# A minibinder against L-threonylcarbamoyladenylate synthase

The target was L-threonylcarbamoyladenylate synthase from Spirochaetota, possibly a single domain of it, and the binder had 65 residues.

Target sequence: MKIDAAEPGLAERLADSLSAGGVVIMPCDTIYGIVGPAPASQDRIRELKGRGEKSFLQLIAGPHWLPRFAVPAVPDRLSGYWPGPLTLIFPTGQGSVALRVPADPRLRLLLEKLDRPLYSTSVNRSGYPALWRIADILGEFETVVDLVVDAGDLPGRLPSTIVDLSQRPFRVLRQGALSIPPEALR

Starting design: MPDDDVFDLLKDQLEDVLSVPDDIFDISIEILLSQKDTYPRIYEYLKKRIEENPERRAAWEKAKQ

A model of the two together, with the target as the first chain:
Amino acid sequence: MKIDAAEPGLAERLADSLSAGGVVIMPCDTIYGIVGPAPASQDRIRELKGRGEKSFLQLIAGPHWLPRFAVPAVPDRLSGYWPGPLTLIFPTGQGSVALRVPADPRLRLLLEKLDRPLYSTSVNRSGYPALWRIADILGEFETVVDLVVDAGDLPGRLPSTIVDLSQRPFRVLRQGALSIPPEALR
Amino acid sequence: MPDDDVFDLLKDQLEDVLSVPDDIFDISIEILLSQKDTYPRIYEYLKKRIEENPERRAAWEKAKQ
């Protein structure tokens, strides 16, 4: 199933699909993402990607959701980058969790309505480049996901920057759309 | 261990660095080289993926010199 990103009923269609445990492909701020409710969609997304990690980064509606993960607040020097293209990895008692508050206010409203995190990962099978042409995405994934949001081709967009908070100075693991000054990493 | 946790969590998203513009890729090489000791599993995975990518391998080999 495909829906145009400009369609007036998009938010309702997304909420209905995701509330039912559906997996969708949609723009996630910068690039297309495979998106599904956490934790219910974990196995399905892993199967779609062919192998790889046991879990995925989670989109959250705002920093007020951080206690749900038993992690501390965003460090002060980084707090101004949320909402935005910053993924933070927090150490937990049993591992790590990767979280982002998306820049798109419509995505934040969707998250508040669902009242649960959404997994987000690149639109690819594991080991292959992330897809950005809508025709390629539809050709490979339309029959195996519940909904594809067609926002056209998204060329030249950068993914989020990823920062690991497990020790100081904080470590940038992926340079993406956000450049963080070194002083904010201390 | 941060390396194992991050690898299990994000390796495909970290691989997205192969698809960024050349100037961002050069920064990504510097990050990767600086993290070999702290993130050895991520380092070896991405090194392999870069070396297998004909468009990226030359920049990686030059940066190692």
């Amino acid at each position: 199933m495909k829906i145009d990103a400009a369609e007036p009923g998009l938010a309702e269609r997304l909420a209905d699909s995701l509330s039912a445990g559906g997996v969708v492909i949609m723009p996630c701020d910068t690039i297309y993402g495979i998106v599904g409710p956490a934790p219910a969609s974990q196995d399905r997304i892993r199967e779609l990607k062919g192998r790889g990690e046991k879990s995925f980064l989670q989109l959250i509606a705002g920093p007020h959701w951080l206690p749900r993960f038993a992690v501390p607040a965003v460090p002060d020097r980084l707090s101004g980058y949320w909402p935005g293209p910053l993924t933070l990895i927090f150490p937990t008692g049993q591992g790590s969790v990767a979280l982002r508050v998306p820049a798109d206010p419509r995505l934040r409203l969707l998250l508040e309505k669902l009242d649960r995190p959404l997994y987000s990962t690149s639109v690819n099978r594991s080991g292959y480049p992330a897809l950005w042409r809508i025709a390629d995405i539809l050709g490979e994934f339309e029959t195996v996901v519940d909904l594809v949001v067609d926002a056209g081709d998204l060329p030249g967009r950068l993914p989020s920057t990823i920062v690991d908070l497990s020790q100081r100075p904080f470590r940038v693991l992926r340079q993406g759309a956000l450049s963080i000054p070194p002083e904010a990493l201390r | 261990m941060p390396d194992d946790d991050v690898f299990d969590l994000l390796k495909d998203q970290l691989e997205d660095v192969l698809s960024v513009p050349d100037d961002i890729f050069d920064i990504s090489i510097e990050i990767l080289l600086s993290q070999k000791d702290t993130y050895p599993r991520i380092y070896e995975y991405l090194k392999k993926r870069i070396e297998e990518n004909p468009e990226r391998r030359a920049a990686w080999e030059k940066a190692k010199q």

The binder's first helix made most of the contacts. Its Leu9 lay against target Phe56 and strand residues 96–98, Leu10 against Leu57, Ile89, Ala98 and Ile162, and Asp12 formed a salt bridge with Lys49. The second helix and the following Tyr39 met the target around residues 171–175. All structures, and all gains or losses in binding, were computed rather than measured.

## 1. Leu14→Ala/Ile31→Leu

The Leu14→Ala/Ile31→Leu mutant, set against the starting design, was predicted to be a weaker binder. Leu14 had rested on target Leu173, whereas alanine made no lasting contact. Leu31 kept target Val172 but lost Gln175. Thinner packing along this stretch probably accounted for the decline.

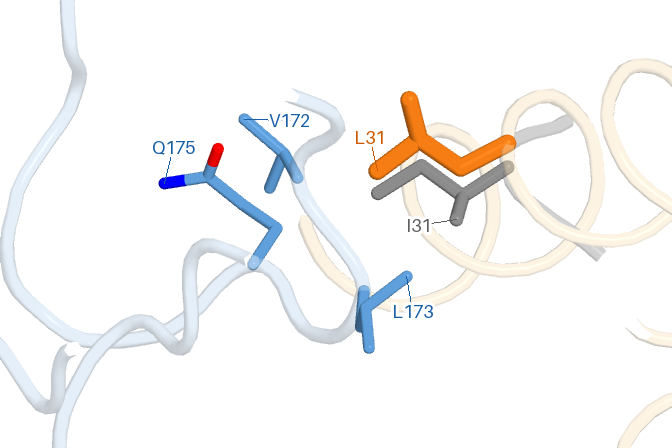
Ile31→Leu beside target Val172, Leu173 and Gln175, with the old side chain gray, the new one orange and target residues blue. The close-ups each come from a single predicted structure, whose polar contacts are dashed; the discussion ignores those that don't recur across predictions.

## 2. Leu9→Met/Leu10→Arg

Predicted affinity after Leu9→Met/Leu10→Arg stood far below that of the starting design, and no reliable binding arrangement emerged. Both leucines had occupied a largely hydrophobic surface. Methionine preserves that character, so the likelier cause was arginine's charge among target Leu57, Ile89 and Ile162.

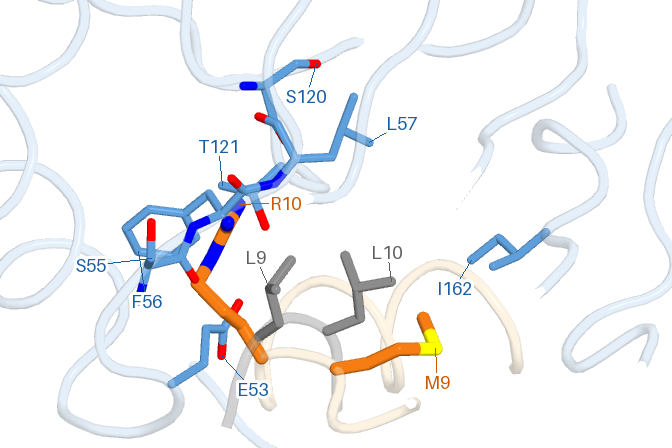
Leu9→Met/Leu10→Arg laid onto the earlier pose, near target Phe56, Leu57 and Ile162.

## 3. Val6→Ile/Ser19→Tyr

Two mutations were made to the binder: Val6→Ile/Ser19→Tyr. The computed outcome for binding was an improvement. Isoleucine, one carbon larger, kept valine's contacts with target Ile89 and Leu173 and also reached Asp164. Ser19 had only grazed the target, whereas tyrosine lay against its Tyr128 and Pro129. Either gain in packing could have helped, and both mutations were carried forward.

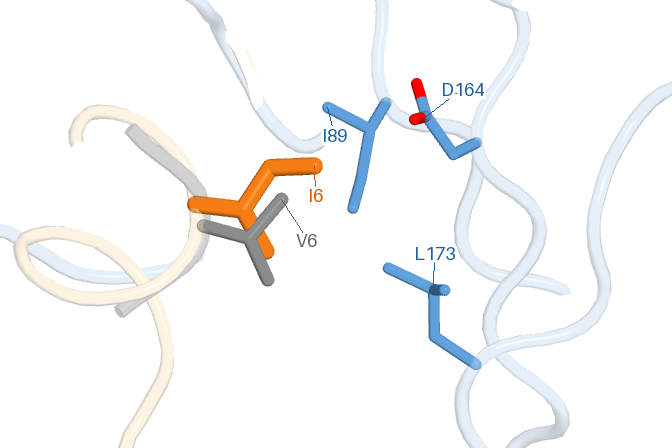
Val6→Ile with target Ile89, Asp164 and Leu173.

## 4. Leu10→Gln/Lys11→His

Versus the best design so far, Leu10→Gln/Lys11→His was predicted to bind far worse, with no dependable placement on the target. Glutamine put a polar amide where leucine had met hydrocarbon, and histidine replaced a lysine hydrogen-bonded to target Ser126. Together with mutant 2, this suggested that position 10 tolerated polarity poorly, charged or not.

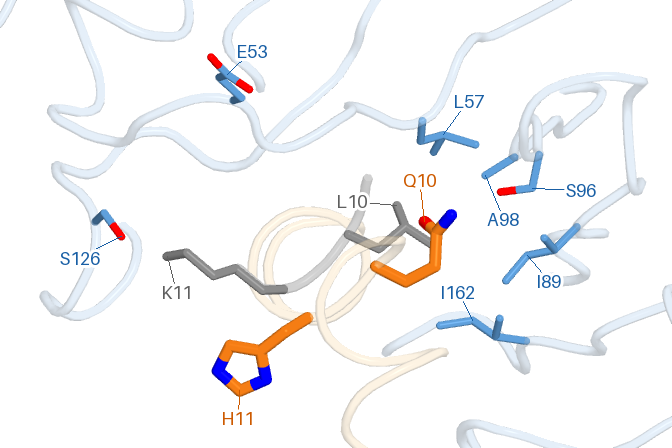
Leu10→Gln/Lys11→His with target Leu57, Ile89, Ser126 and Ile162.

## 5. Leu9→Arg/Asp12→Arg

The Leu9→Arg/Asp12→Arg mutant, set against the best design so far, was predicted to be a far weaker binder, and its position was uncertain. Leu9 had packed against target Phe56 and its neighbors, and Asp12 had hydrogen-bonded to Ser126. Two long, positive side chains were probably ill suited to a region already holding target Lys49 and Lys54.

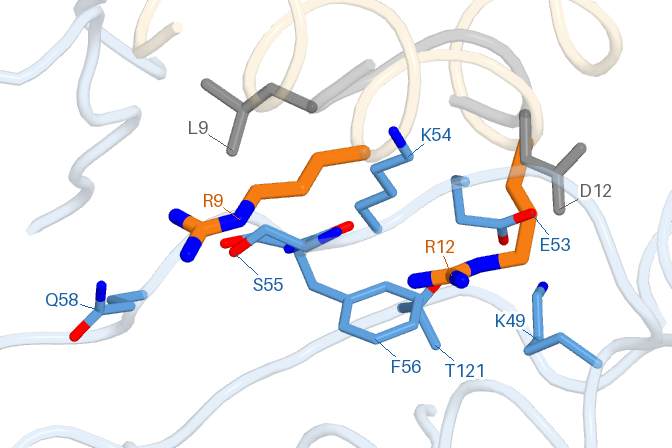
Leu9→Arg/Asp12→Arg laid onto the earlier pose, near target Lys49, Lys54 and Phe56.

## 6. Leu9→Glu/Tyr39→Ala

Modelled affinity after Leu9→Glu/Tyr39→Ala stood far below that of the best design so far. Glu9 gave up leucine's packing and made only a backbone hydrogen bond to target Ser55. Tyr39 had hydrogen-bonded to target Asp164 and leaned on Arg171 and Leu173, while alanine merely brushed Arg171. Two separate patches were thus stripped, and either loss could have dominated.

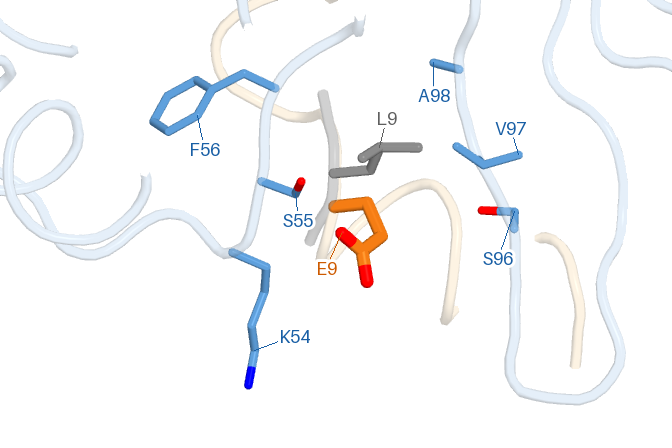
Leu9→Glu with target Ser55, Phe56 and residues 96–98.

## 7. Val20→Leu/Pro21→Glu

The binder's first loop was changed by Val20→Leu/Pro21→Glu. The predicted outcome for binding was essentially no change, and neither mutation was kept. Both original residues had touched target Leu158. Leu20 moved to Pro159 and Glu21 made only glancing contact, suggesting that this part of the interface could accept some rearrangement.

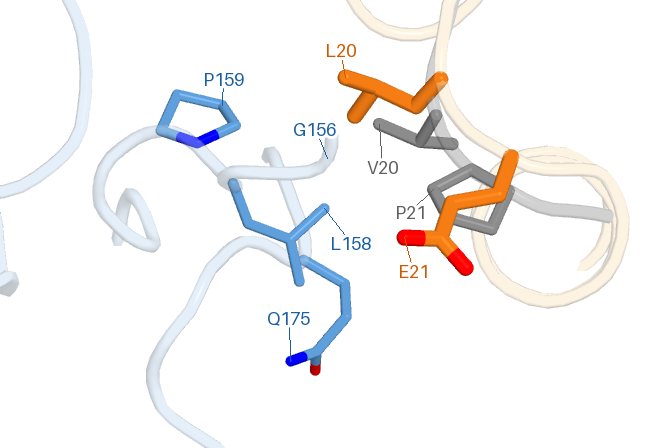
Val20→Leu/Pro21→Glu with target Gly156, Leu158 and Pro159.

## 8. Asp12→Tyr/Tyr19→Val

Versus the best design so far, Asp12→Tyr/Tyr19→Val was predicted to bind worse. Tyr12 lay against target Arg51 and Glu53, abandoning aspartate's hydrogen bond to Ser126. Val19 retained target Pro129 but did not reach Tyr128. The lost polar contact, the smaller packing surface or both may have been responsible.

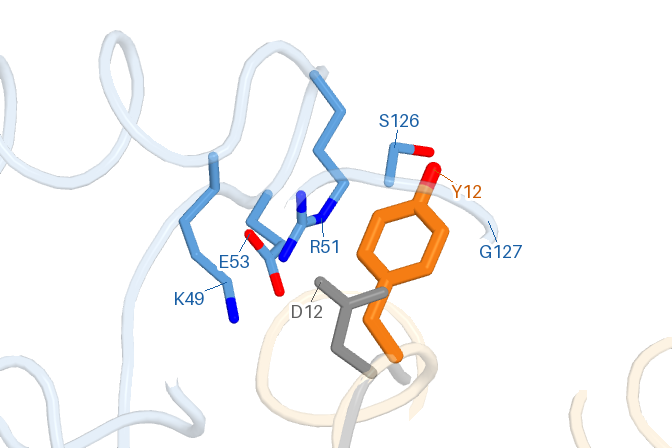
Asp12→Tyr with target Arg51, Glu53 and Ser126.

## 9. Ile6→Val/Tyr39→Arg

The Ile6→Val/Tyr39→Arg mutant, set against the best design so far, was computed to be a much weaker binder. The restored valine made only faint contact with target Ile89 and Leu173. Arg39 formed a salt bridge with target Asp164 but lost tyrosine's packing. The new charge pair apparently could not compensate, perhaps because target Arg171 was also close.

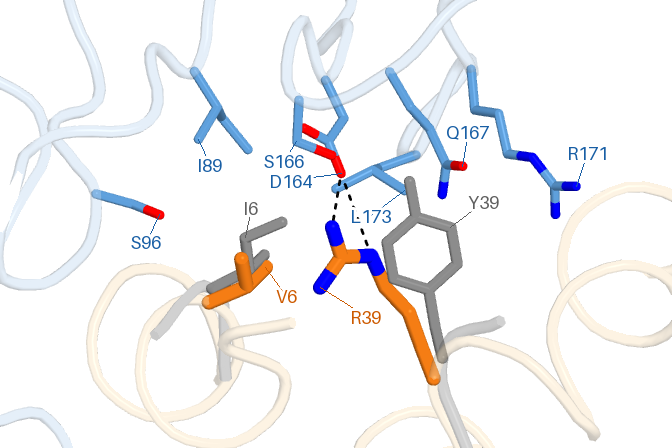
Ile6→Val/Tyr39→Arg with target Ile89, Asp164, Arg171 and Leu173.

## 10. Leu10→Tyr/Tyr39→His

Predicted affinity after Leu10→Tyr/Tyr39→His stood below that of the best design so far. His39 preserved most of tyrosine's contacts, including the hydrogen bond to target Asp164. Tyr10 bonded to the backbone of target Ala98 but traded Leu57 and Ile162 for Ser55 and Phe56, while binder Leu9 lost several contacts. The larger ring at position 10 may have crowded its neighbor.

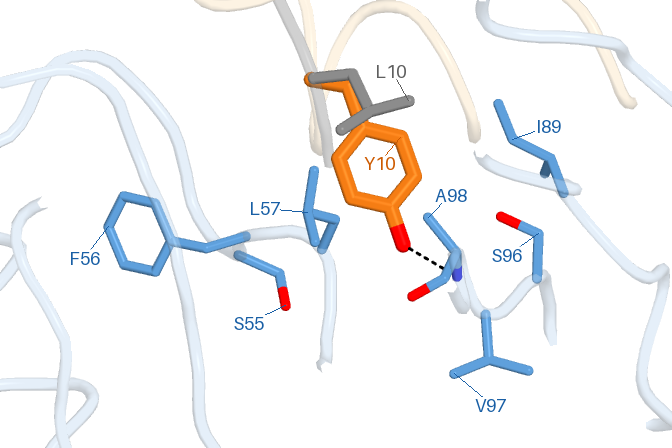
Leu10→Tyr with target Phe56, Leu57, Ile89 and Ala98.

## 11. Leu9→Ile/Ser28→Asn

The binder received Leu9→Ile/Ser28→Asn. The modelled outcome for binding was an improvement, and both mutations were carried forward. Ile9 still met target Ser55, Phe56 and Ser96, though no longer Val97 or Ala98. Ser28 had lacked a stable contact, whereas asparagine packed against target Gln175 and hydrogen-bonded to its backbone. Binder Asp5 also gained hydrogen bonds to target Ser96. These polar additions plausibly outweighed the lost packing.

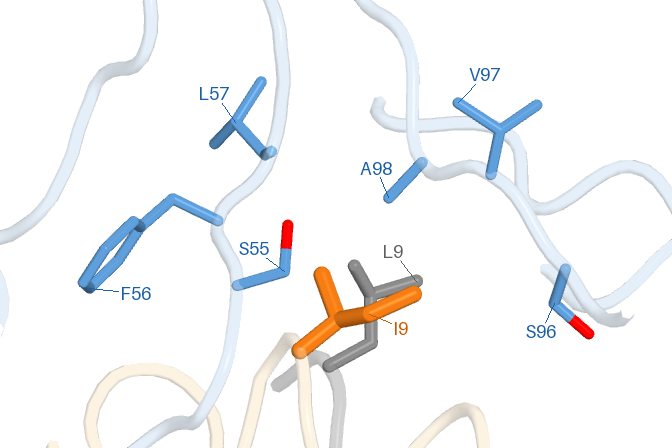
Leu9→Ile with target Ser55, Phe56 and Ser96.

## 12. Asp8→Asn/Lys11→Arg

Versus the best design so far, Asp8→Asn/Lys11→Arg was predicted to bind about equally well, and it was not adopted. Position 8 bonded to target Lys54 and Ser55 backbone to backbone, which either residue could do. Arg11 reproduced lysine's contacts with target Gly52, Glu53 and Ser126.

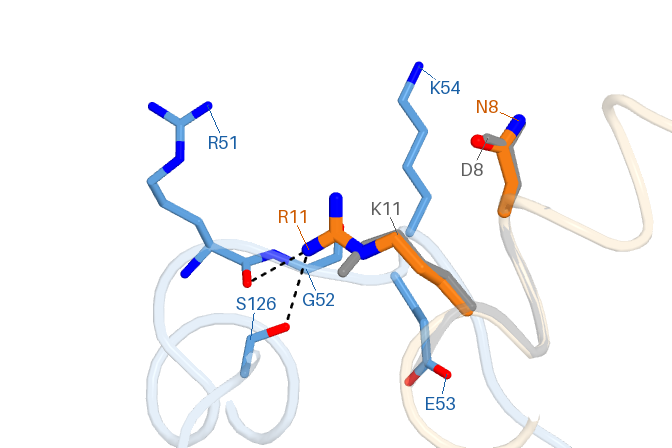
Asp8→Asn/Lys11→Arg with target Gly52, Glu53, Lys54 and Ser126.

## 13. Gln13→Glu/Tyr19→Glu

The Gln13→Glu/Tyr19→Glu mutant, set against the best design so far, was predicted to be a roughly equivalent binder and was set aside. Glu13 exchanged glutamine's hydrogen bond to the target's Ser120 backbone for bonds to Thr121 and Ser122. Glu19 touched target Pro129, by then tyrosine's only partner, so an aromatic ring seemed dispensable there.

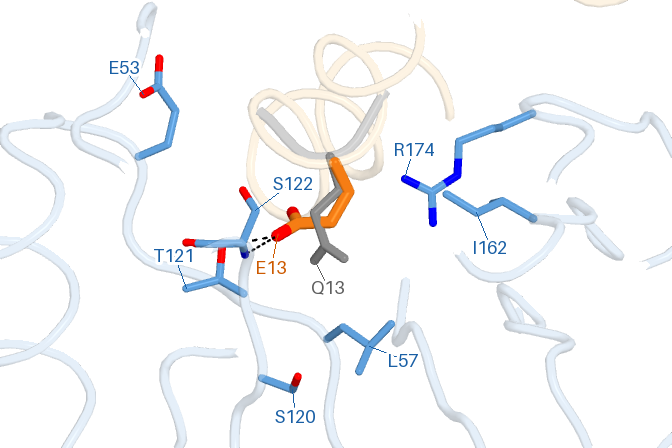
Gln13→Glu with target Ser120, Thr121, Ser122 and Arg174.

## 14. Asp16→Gln/Gln35→Asn

Computed affinity after Asp16→Gln/Gln35→Asn stood above that of the best design so far, and both mutations were retained. Asp16 had hydrogen-bonded to target Ser122. The longer glutamine, able to donate hydrogen bonds as well as accept them, reached the backbone of target Tyr128 and Ala130 and packed against Pro129. Asn35 kept the bond to the target's Val172 backbone and added one to Arg171. Binder Asp12 also shifted from target Ser126 to Asn124 and Gly127. The richer polar network probably explained the gain.

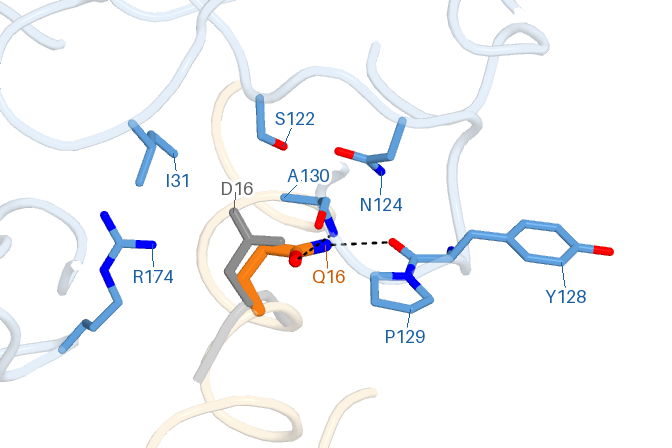
Asp16→Gln with target Ser122, Tyr128, Pro129 and Ala130.

## 15. Asp12→Lys/Ile24→Tyr

The binder was altered by Asp12→Lys/Ile24→Tyr. The predicted outcome for binding was a steep decline, with no trustworthy docking arrangement. Asp12 had paired with target Lys49 and hydrogen-bonded to Ser122, Asn124 and Gly127. Reversing its charge probably disrupted that network, although replacing Ile24 with a bulky ring beside target Leu158 may have contributed.

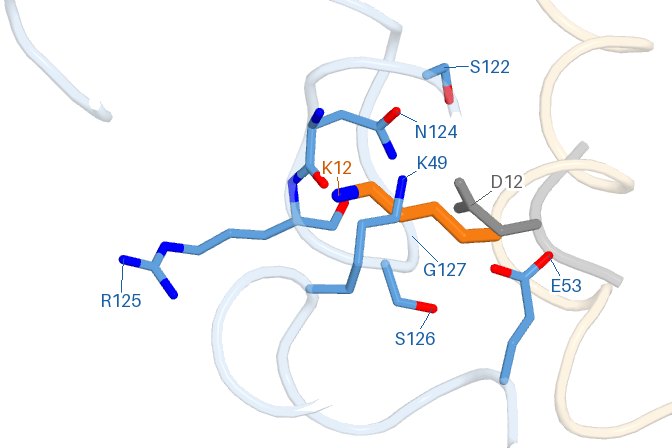
Asp12→Lys laid onto the earlier pose, near target Lys49, Ser122, Asn124 and Gly127.

## 16. Gln13→Phe/Gln16→Ser

Versus the best design so far, Gln13→Phe/Gln16→Ser was predicted to bind worse. Phe13 packed against target Leu57 and residues 120–122 but could not make glutamine's hydrogen bonds to Thr121 and Ser122. The short Ser16 bonded to target Arg174 instead of the Tyr128–Ala130 loop. Added hydrophobic contact seemed a poor exchange for these polar links.

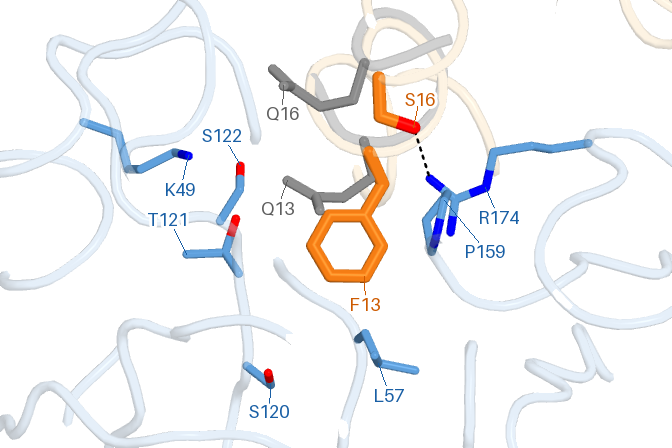
Gln13→Phe/Gln16→Ser with target Leu57, Thr121, Ser122 and Arg174.

## What the target wants from a binder

The best design overall was mutant 14, which carried Val6→Ile/Leu9→Ile/Asp16→Gln/Ser19→Tyr/Ser28→Asn/Gln35→Asn. It was predicted to bind far better than the starting design, with a confidently modelled interface.

Final design: MPDDDIFDILKDQLEQVLYVPDDIFDINIEILLSNKDTYPRIYEYLKKRIEENPERRAAWEKAKQ

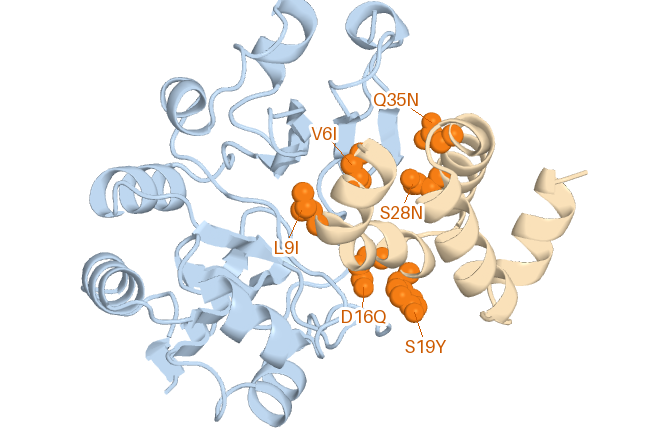
The final complex, with the target pale blue, the binder pale orange and the side chains that differ from the start as orange spheres.

Because mutations came in pairs, individual preferences remained inferences. The predictions favored branched aliphatic residues along the binder's first helix: Ile6, Ile9, Leu10 and Leu14, covering target Phe56, Leu57, Ile89, Ile162 and Leu173. Tyr39 extended this surface, combining packing with a hydrogen bond to target Asp164.

Around that core, the predictions favored polar side chains of suitable reach: Asp12 near target Lys49, glutamine or glutamate at position 13 near Thr121 and Ser122, Gln16 against the Tyr128–Ala130 loop, and asparagines at 28 and 35 beside Gln175 and Val172. Binder positions 8, 11 and 19–21 tolerated some substitution.

The predictions argued against charge at binder positions 9 and 10, polar or aromatic residues at 10, positive or bulky residues at 12, and giving up the packing of Leu14 or Tyr39.